# A nanobody against a Pseudomonas recombinase family protein

## The target surface

The binder covers a patch near the start of the target chain, where helices, strands and their connecting loops bring hydrophobic and charged side chains close together. The target is a recombinase family protein from Pseudomonas, possibly a single domain of it. All structures here are modelled, and each effect on binding is a computed judgement of the interface, not a measurement.

Target sequence: MATYGYVLLSNNLDSNFLQLRDIGKPDRWFLEKASSRSISILKRPKFLEVRKALGRGDTFVVGATDLLSTNPKELLQALQSLRRKGVTVVVARAPFTLASTHGKAYMALLRAVVAMQVRLQRLQW

Starting nanobody: QLQLVESGGGLVQAGGSMRLSCAASRNIGNDIIGWHRQAPGKQRELVAKIAEDDISYADSVKGRFTISRDNTKNTVYLQMNSLKVEDTAVYYCAANSLADVEEYWGQGTQVTVSS

This is the structural model for those sequences.
């Protein structure tokens, strides 16, 4: 069972140090380039690498979910893809795991936001 | 434990060039390394950062400064070209060690740009 830390590098020094401090001492680090912020989490090279390396019983640690995506649908897809692999997901800054009471509420809210966006798109015409 | 020692600072005329070195006591190829500077009476600011192949610069130095790393010498460099008087500051090398999740700083080197 291994713990993998995911960092989205930034030109803001405080952001980088806070992510490292929040995550602690994982067994392996994955440092995503700052330029990858502008592309979908599902296409980010280091996220794809860490997801491929993760297996059932492993732990994925990220400082905050917005480091993965600010798009609700993409964020939901990324988090669900990790859960489908049996990976424990830790959001370190809060902190919580997705399996905790707080994490389950978070995921329910995220699903509701995505569903609302889909319904709004249908209604706008 | 990580020791960082800056060198290469000094006096230079505006428009000149200077290269700073940050020598580390161990291999730092996997760490996040930054050059920072602090002018008198001002807050310390990040100038340049290197992590793996990700390099970034402050807007005020973009195009004039270049950060590089030589892992065989455990050294990070800051090449400073087209220096301006406002570049006058104490320059610090800092590292965030991924191995022990600690922050390390050098003692700094003075850069003075005269008009």
């Amino acid at each position: 069972m291994a713990t993998y830390g995911y960092v989205l590098l930034s030109n803001n020094l405080d952001s980088n140090f806070l992510q490292l401090r929040d995550i602690g001492k994982p067994d392996r680090w994955f440092l995503e380039k700052a330029s990858s912020r502008s592309i979908s989490i599902l296409k980010r090279p280091k996220f794809l690498e860490v997801r491929k390396a993760l297996g059932r019983g492993d732990t994925f640690v990220v400082g905050a979910t917005d480091l993965l995506s600010t798009n609700p649908k993409e964020l939901l897809q990324a988090l669900q893809s990790l859960r489908r692999k049996g990976v424990t997901v830790v959001v370190a800054r809060a902190p919580f795991t997705l399996a905790s009471t707080h994490g389950k509420a978070y995921m329910a809210l995220l699903r509701a936001v995505v569903a609302m966006q889909v319904r709004l798109q249908r209604l706008q015409w | 434990q990580l020791q960082l020692v800056e060198s290469g600072g000094g006096l230079v005329q505006a428009g000149g060039s200077m290269r700073l070195s940050c020598a580390a006591s161990r291999n730092i190829g996997n760490d996040i390394i930054g050059w920072h500077r602090q002018a008198p009476g001002k807050q310390r600011e990040l100038v340049a950062k290197i992590a793996e192949d990700d390099i970034s610069y402050a807007d005020s130095v973009k195009g004039r400064f270049t950060i590089s790393r030589d892992n065989t010498k455990n050294t990070v460099y800051l090449q400073m070209n087209s220096l301006k008087v406002e570049d006058t500051a104490v320059y610090y090398c800092a590292a965030n060690s991924l191995a022990d999740v600690e922050e390390y700083w050098g003692q700094g080197t003075q850069v003075t740009v005269s008009s």

Residues are numbered sequentially along each chain, not by an antibody scheme. Each variant is made from the best design so far and compared with it.

## Across the three CDR loops

Here valine in place of the binder's Ile32, in CDR1, is examined. Predicted binding to the target is diminished by it. The swap shortens a branched hydrophobic side chain by one carbon. Neither the starting nanobody nor this variant has a reliable placement on the target, so there are no contacts to compare, and Ile32 stays.

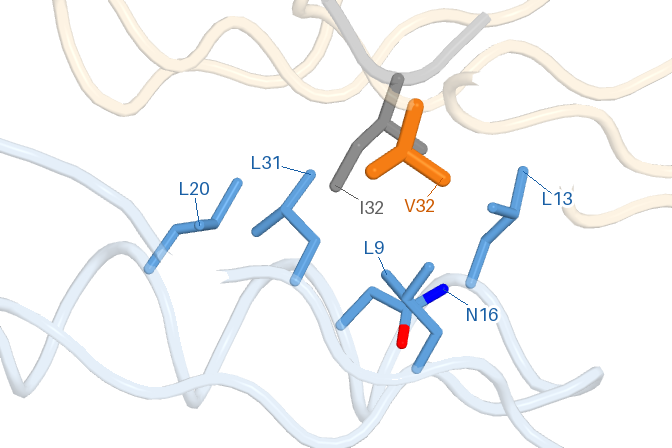
Valine in place of Ile32 with target Leu9, Leu13, Asn16, Leu20 and Leu31, showing the old side chain in gray, the new one in orange and target residues in blue. Only one of the repeated predictions is pictured each time, with dashes for its possible hydrogen bonds; only those that persist from model to model count as bonds in the text.

With threonine in place of Ser56, in CDR2, computed affinity for the target goes down. Threonine keeps the hydroxyl and adds a methyl group close to the backbone. The binding geometry is uncertain with either residue, and the swap is dropped.

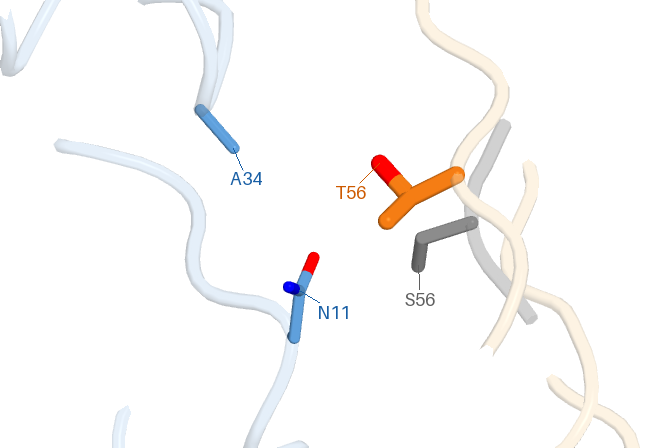
Threonine in place of Ser56, with target Asn11 and Ala34.

Following glutamate in place of Asp100, in CDR3, the binder's predicted affinity decreases. The negative charge is preserved but reaches one carbon farther. No dependable contacts explain the loss, and Asp100 is retained.

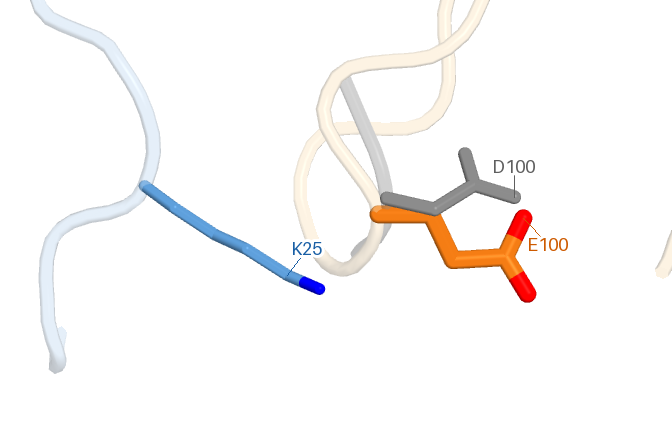
Glutamate in place of Asp100, with target Lys25.

This variant has glycine in place of Leu98, in CDR3. Modelled binding is weakened. Glycine removes a hydrophobic side chain and loosens the backbone, but the complex is too uncertain to show whether either matters. Leucine stays.

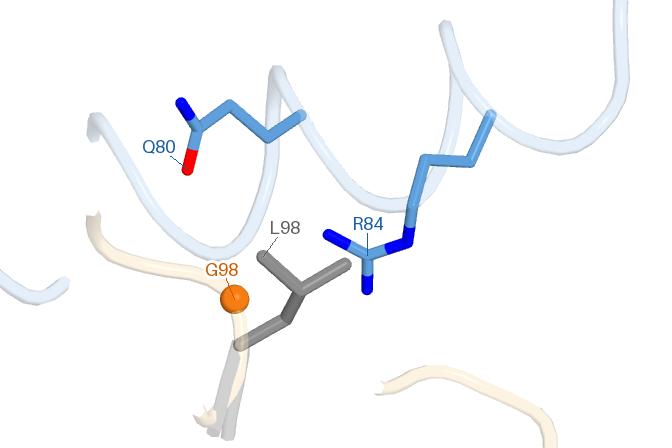
Glycine in place of Leu98, with the old binder laid onto the new pose and target Gln80 and Arg84 drawn.

With threonine in place of the binder's Ile32, expected affinity falls. The side chain remains branched but becomes smaller and polar, and the nanobody still has no settled position. Since valine also loses ground, this CDR1 site may prefer the full bulk of isoleucine, which is kept.

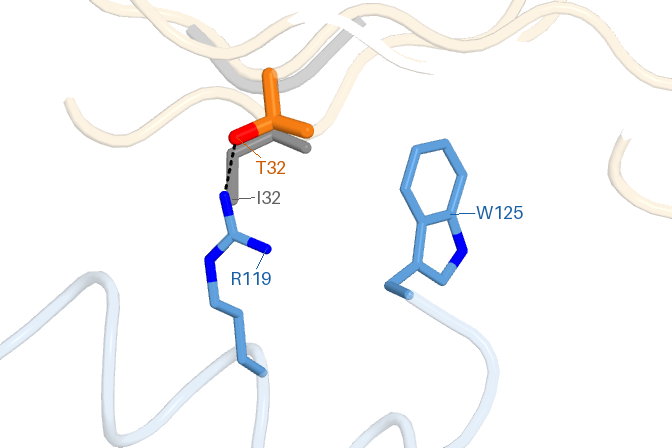
Threonine in place of Ile32, with the old binder overlaid on the new pose beside target Arg119 and Trp125.

After two swaps, tryptophan in place of Asp54 in CDR2 and valine in place of Leu98 in CDR3, predicted affinity decreases. One trades a small acid for a large aromatic ring, and the other shortens a hydrophobic side chain. Their effects cannot be separated, and neither is carried forward.

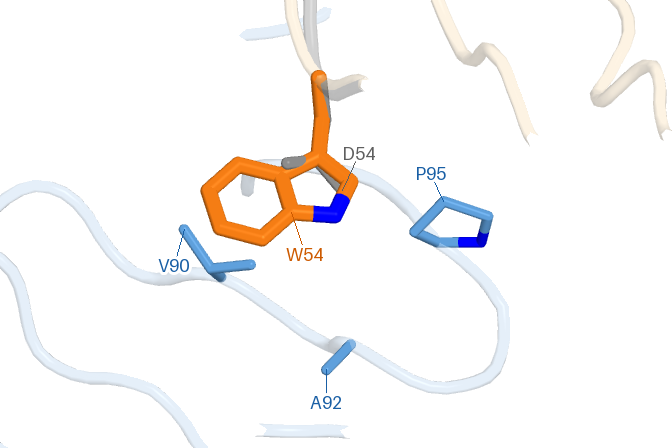
Tryptophan in place of Asp54, with the old binder laid onto the new pose and target Val90, Ala92 and Pro95 drawn.

Here arginine in place of Asp100 and proline in place of Val101 are examined together. Computed binding is diminished. The pair reverses a charge and constrains the CDR3 backbone, but no trustworthy structure points to either as the cause. Both are set aside.

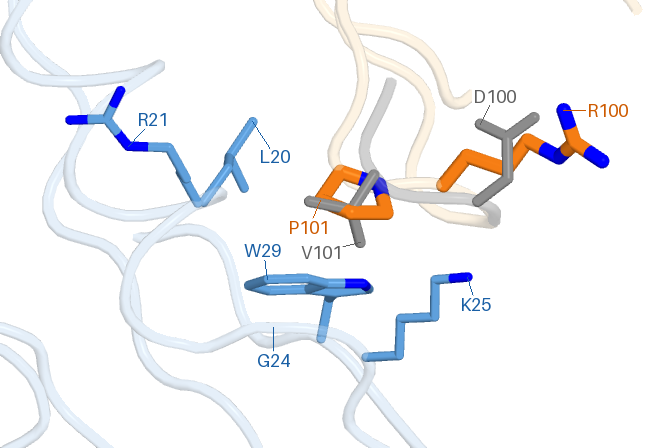
Proline in place of Val101 and arginine in place of Asp100, with target Leu20, Arg21, Gly24, Lys25 and Trp29.

With glutamine in place of the binder's Ser56, predicted affinity holds roughly steady. A longer polar side chain seems tolerated at this CDR2 site, although the docking remains unresolved. The starting nanobody is still the best design so far.

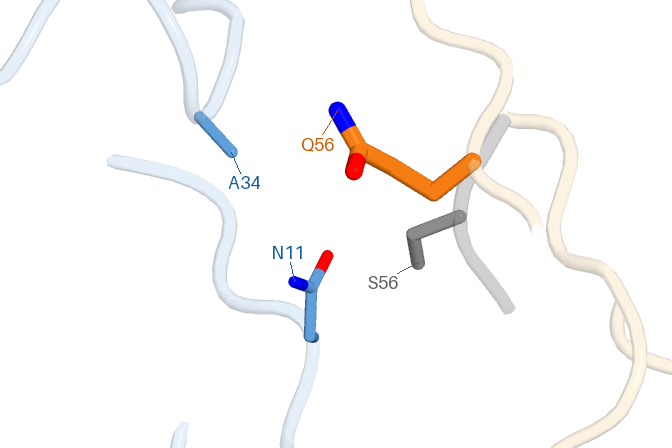
Glutamine in place of Ser56, with target Asn11 and Ala34.

Following tryptophan in place of Val101, in CDR3, modelled affinity decreases. The indole ring may be too bulky for this position, though there are no reliable contacts to support that inference. The swap is discarded.

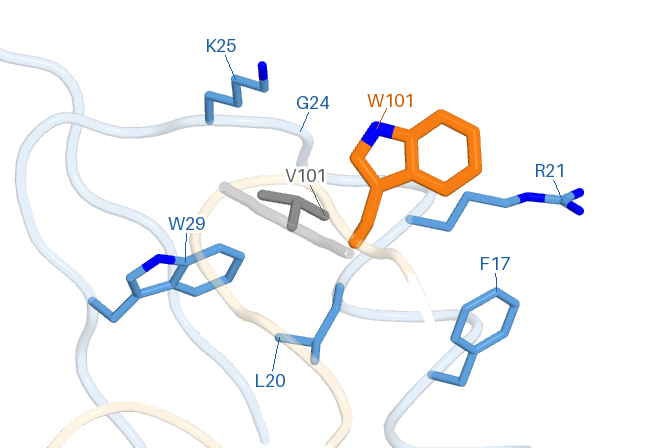
Tryptophan in place of Val101, with target Phe17, Leu20, Arg21, Gly24, Lys25 and Trp29.

This variant combines threonine in place of Leu98 with arginine in place of Asp100. Predicted binding is reduced. CDR3 becomes less hydrophobic and more positive, and its placement stays uncertain. Every variant so far that alters either residue fares worse, but this pair does not apportion the loss, and both original residues remain.

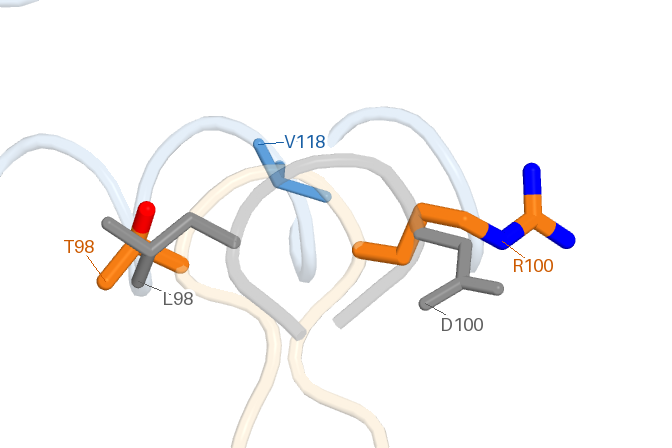
Threonine in place of Leu98 and arginine in place of Asp100, with the old binder overlaid on the new pose and target Val118 drawn.

## The far end of CDR3 and the flanks of CDR2

With arginine in place of Glu103, in CDR3, predicted affinity goes up sharply. The nanobody, previously unplaced, now takes a well-defined position. Its Arg103 forms a salt bridge with target Asp14, hydrogen bonds to the backbone of target Leu13, and lies against that leucine and target Phe17.

Arginine plausibly suits this spot because its positive tip complements the acid while its long stem covers the hydrophobic neighbours. Glutamate in the same position would bring a negative charge toward target Asp14. This variant becomes the best design so far.

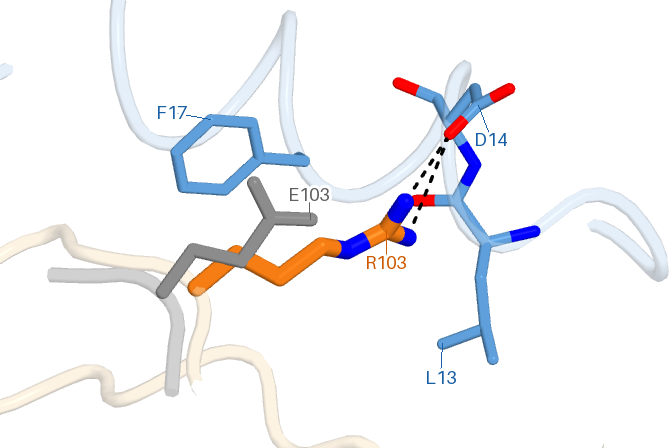
Arginine in place of Glu103, with target Leu13, Asp14 and Phe17.

Following threonine in place of the binder's Ser56, now alongside Arg103, computed affinity decreases steeply. Serine hydrogen bonds to target Asn11, and threonine keeps that bond while also pressing against the same residue. Elsewhere, the binder's Arg103 loses its packing against target Leu13.

The extra methyl may nudge the nanobody out of its preferred fit, although these small contact changes hardly account for so large a drop. Threonine is disfavoured in both backgrounds, and Ser56 stays.

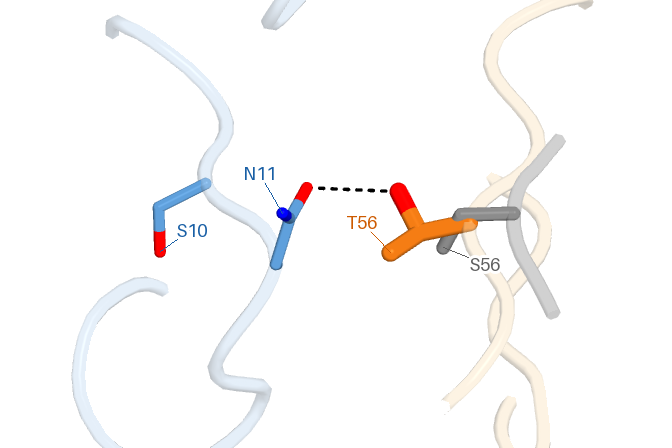
Threonine in place of Ser56, with target Ser10 and Asn11.

Here arginine in place of Lys49, in CDR2, and isoleucine in place of Val101, in CDR3, are examined together. Predicted binding is enhanced. Lys49 rests against target Leu13, and arginine keeps that contact while adding a hydrogen bond to the backbone of target Ser10. Val101 meets target Leu20, Arg21 and Lys25, and isoleucine extends this reach to Gly24 and Trp29.

Elsewhere, the binder's Arg103 gains packing against target Asp14, while its Leu98 loses a backbone hydrogen bond to target Trp29. Both swaps preserve the chemistry of their site and add a little reach, which may explain the gain, but neither can be credited alone. Both join Arg103 in the best design so far.

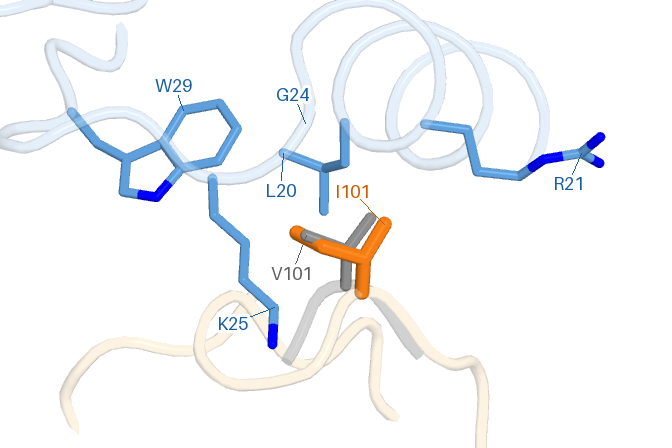
Isoleucine in place of Val101, with target Leu20, Arg21, Gly24, Lys25 and Trp29.

## The near end of CDR3

With tryptophan in place of the binder's Leu98, expected affinity goes down by a wide margin. Leucine nestles against target Leu20, Trp29 and Leu31, whereas the tryptophan variant can no longer be placed reliably. The large ring probably does not fit this hydrophobic site. Glycine also loses in the starting background, as do the pairs containing valine or threonine, which suggests a need for leucine's particular size and shape. Leu98 is kept.

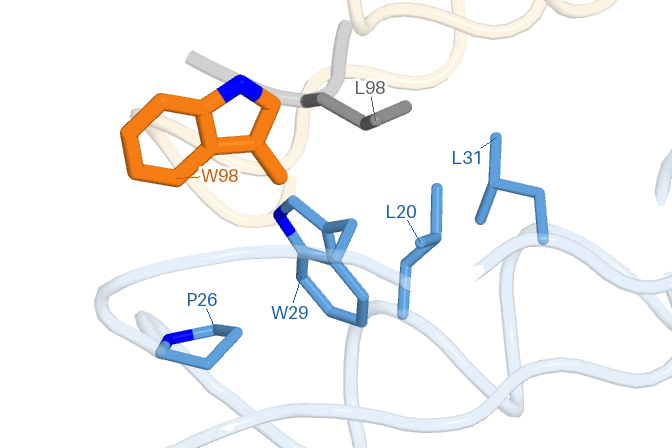
Tryptophan in place of Leu98, with target Leu20, Pro26, Trp29 and Leu31.

Following leucine in place of the binder's Asn96, predicted affinity increases. Asparagine hydrogen bonds to the backbone of target Leu13 and touches Phe17. Leucine gives up the bond but sits against target Leu13, Asn16, Phe17 and Leu20. On this largely hydrophobic helical face, broader nonpolar contact appears to be worth more than the hydrogen bond.

The surrounding interface also adjusts. The binder's Ile32 shifts from target Leu9 to Leu31, its Ala99 gains a backbone hydrogen bond to target Lys25, and its Ile101 reaches target Phe17. Contact is lost between binder Arg49 and target Leu13, and between binder Ala51 and target Leu9. Leu96 is carried into the best design so far.

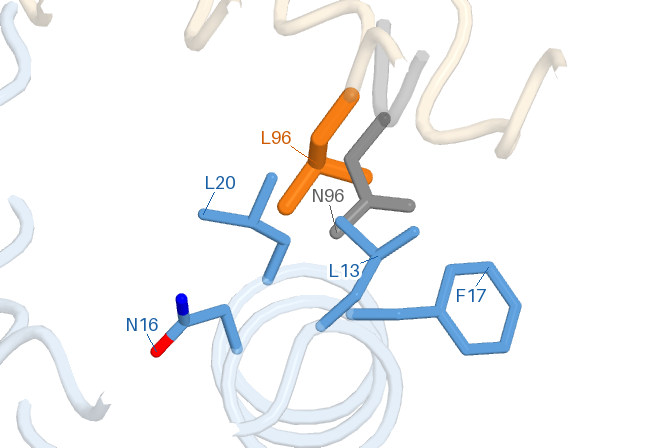
Leucine in place of Asn96, with target Leu13, Asn16, Phe17 and Leu20.

Here tryptophan in place of the binder's Ser97 is examined. Modelled binding is diminished by it. Serine only grazes target Leu20, and tryptophan finds no lasting contact with the target. Although binder Ile32 regains target Leu9, binder Leu96 loses target Leu13 and binder Ile101 loses target Lys25. The ring seems to disturb its neighbours in the loop while adding nothing of its own, so Ser97 stays.

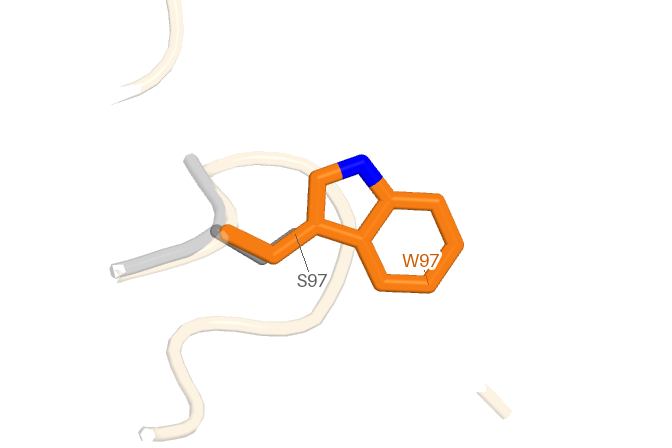
Tryptophan in place of Ser97, with no target residue near enough to be drawn.

## The whole interface

The best design overall has arginine in place of Lys49, leucine in place of Asn96, isoleucine in place of Val101 and arginine in place of Glu103. It is predicted to bind far better than the starting nanobody, and its interface is modelled with confidence.

Final nanobody: QLQLVESGGGLVQAGGSMRLSCAASRNIGNDIIGWHRQAPGKQRELVARIAEDDISYADSVKGRFTISRDNTKNTVYLQMNSLKVEDTAVYYCAALSLADIERYWGQGTQVTVSS

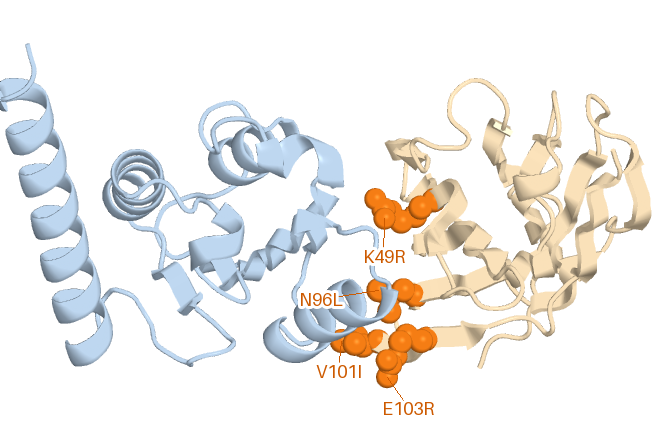
The whole final complex, with the target in pale blue, the binder in pale orange and the side chains that differ from the start as orange spheres.

The predictions favor a CDR3 that lays medium-sized aliphatic side chains around target Leu20. The binder's Leu96 covers the helical face from target Leu13 to Leu20, its Leu98 reaches target Trp29, and its Ile101 spans target Phe17, Arg21, Gly24 and Lys25. They also favor arginine at binder position 103, pairing with target Asp14 beside Leu13 and Phe17. That swap brings the largest predicted gain.

Polar contacts surround this core. Binder Arg49 hydrogen bonds to the backbone of target Ser10 and touches Leu9, the backbone of binder Ala99 bonds to target Lys25, and binder Glu52 forms a salt bridge with target Lys46. The binder's Ile32 and Asp54 rest against target Leu31 and Lys33, while its framework residues Leu46 and Trp105 meet target Asn11 and Leu13. Among these supporting positions, only Ile32 is varied on its own, and isoleucine is preferred to valine or threonine in the starting background.

The predictions argue against tryptophan at binder positions 97, 98 and 101, threonine at 56, glycine at 98 and glutamate at 100. They favor closely fitted aliphatic side chains over added aromatic bulk, with a long, positively charged side chain facing the target's Asp14.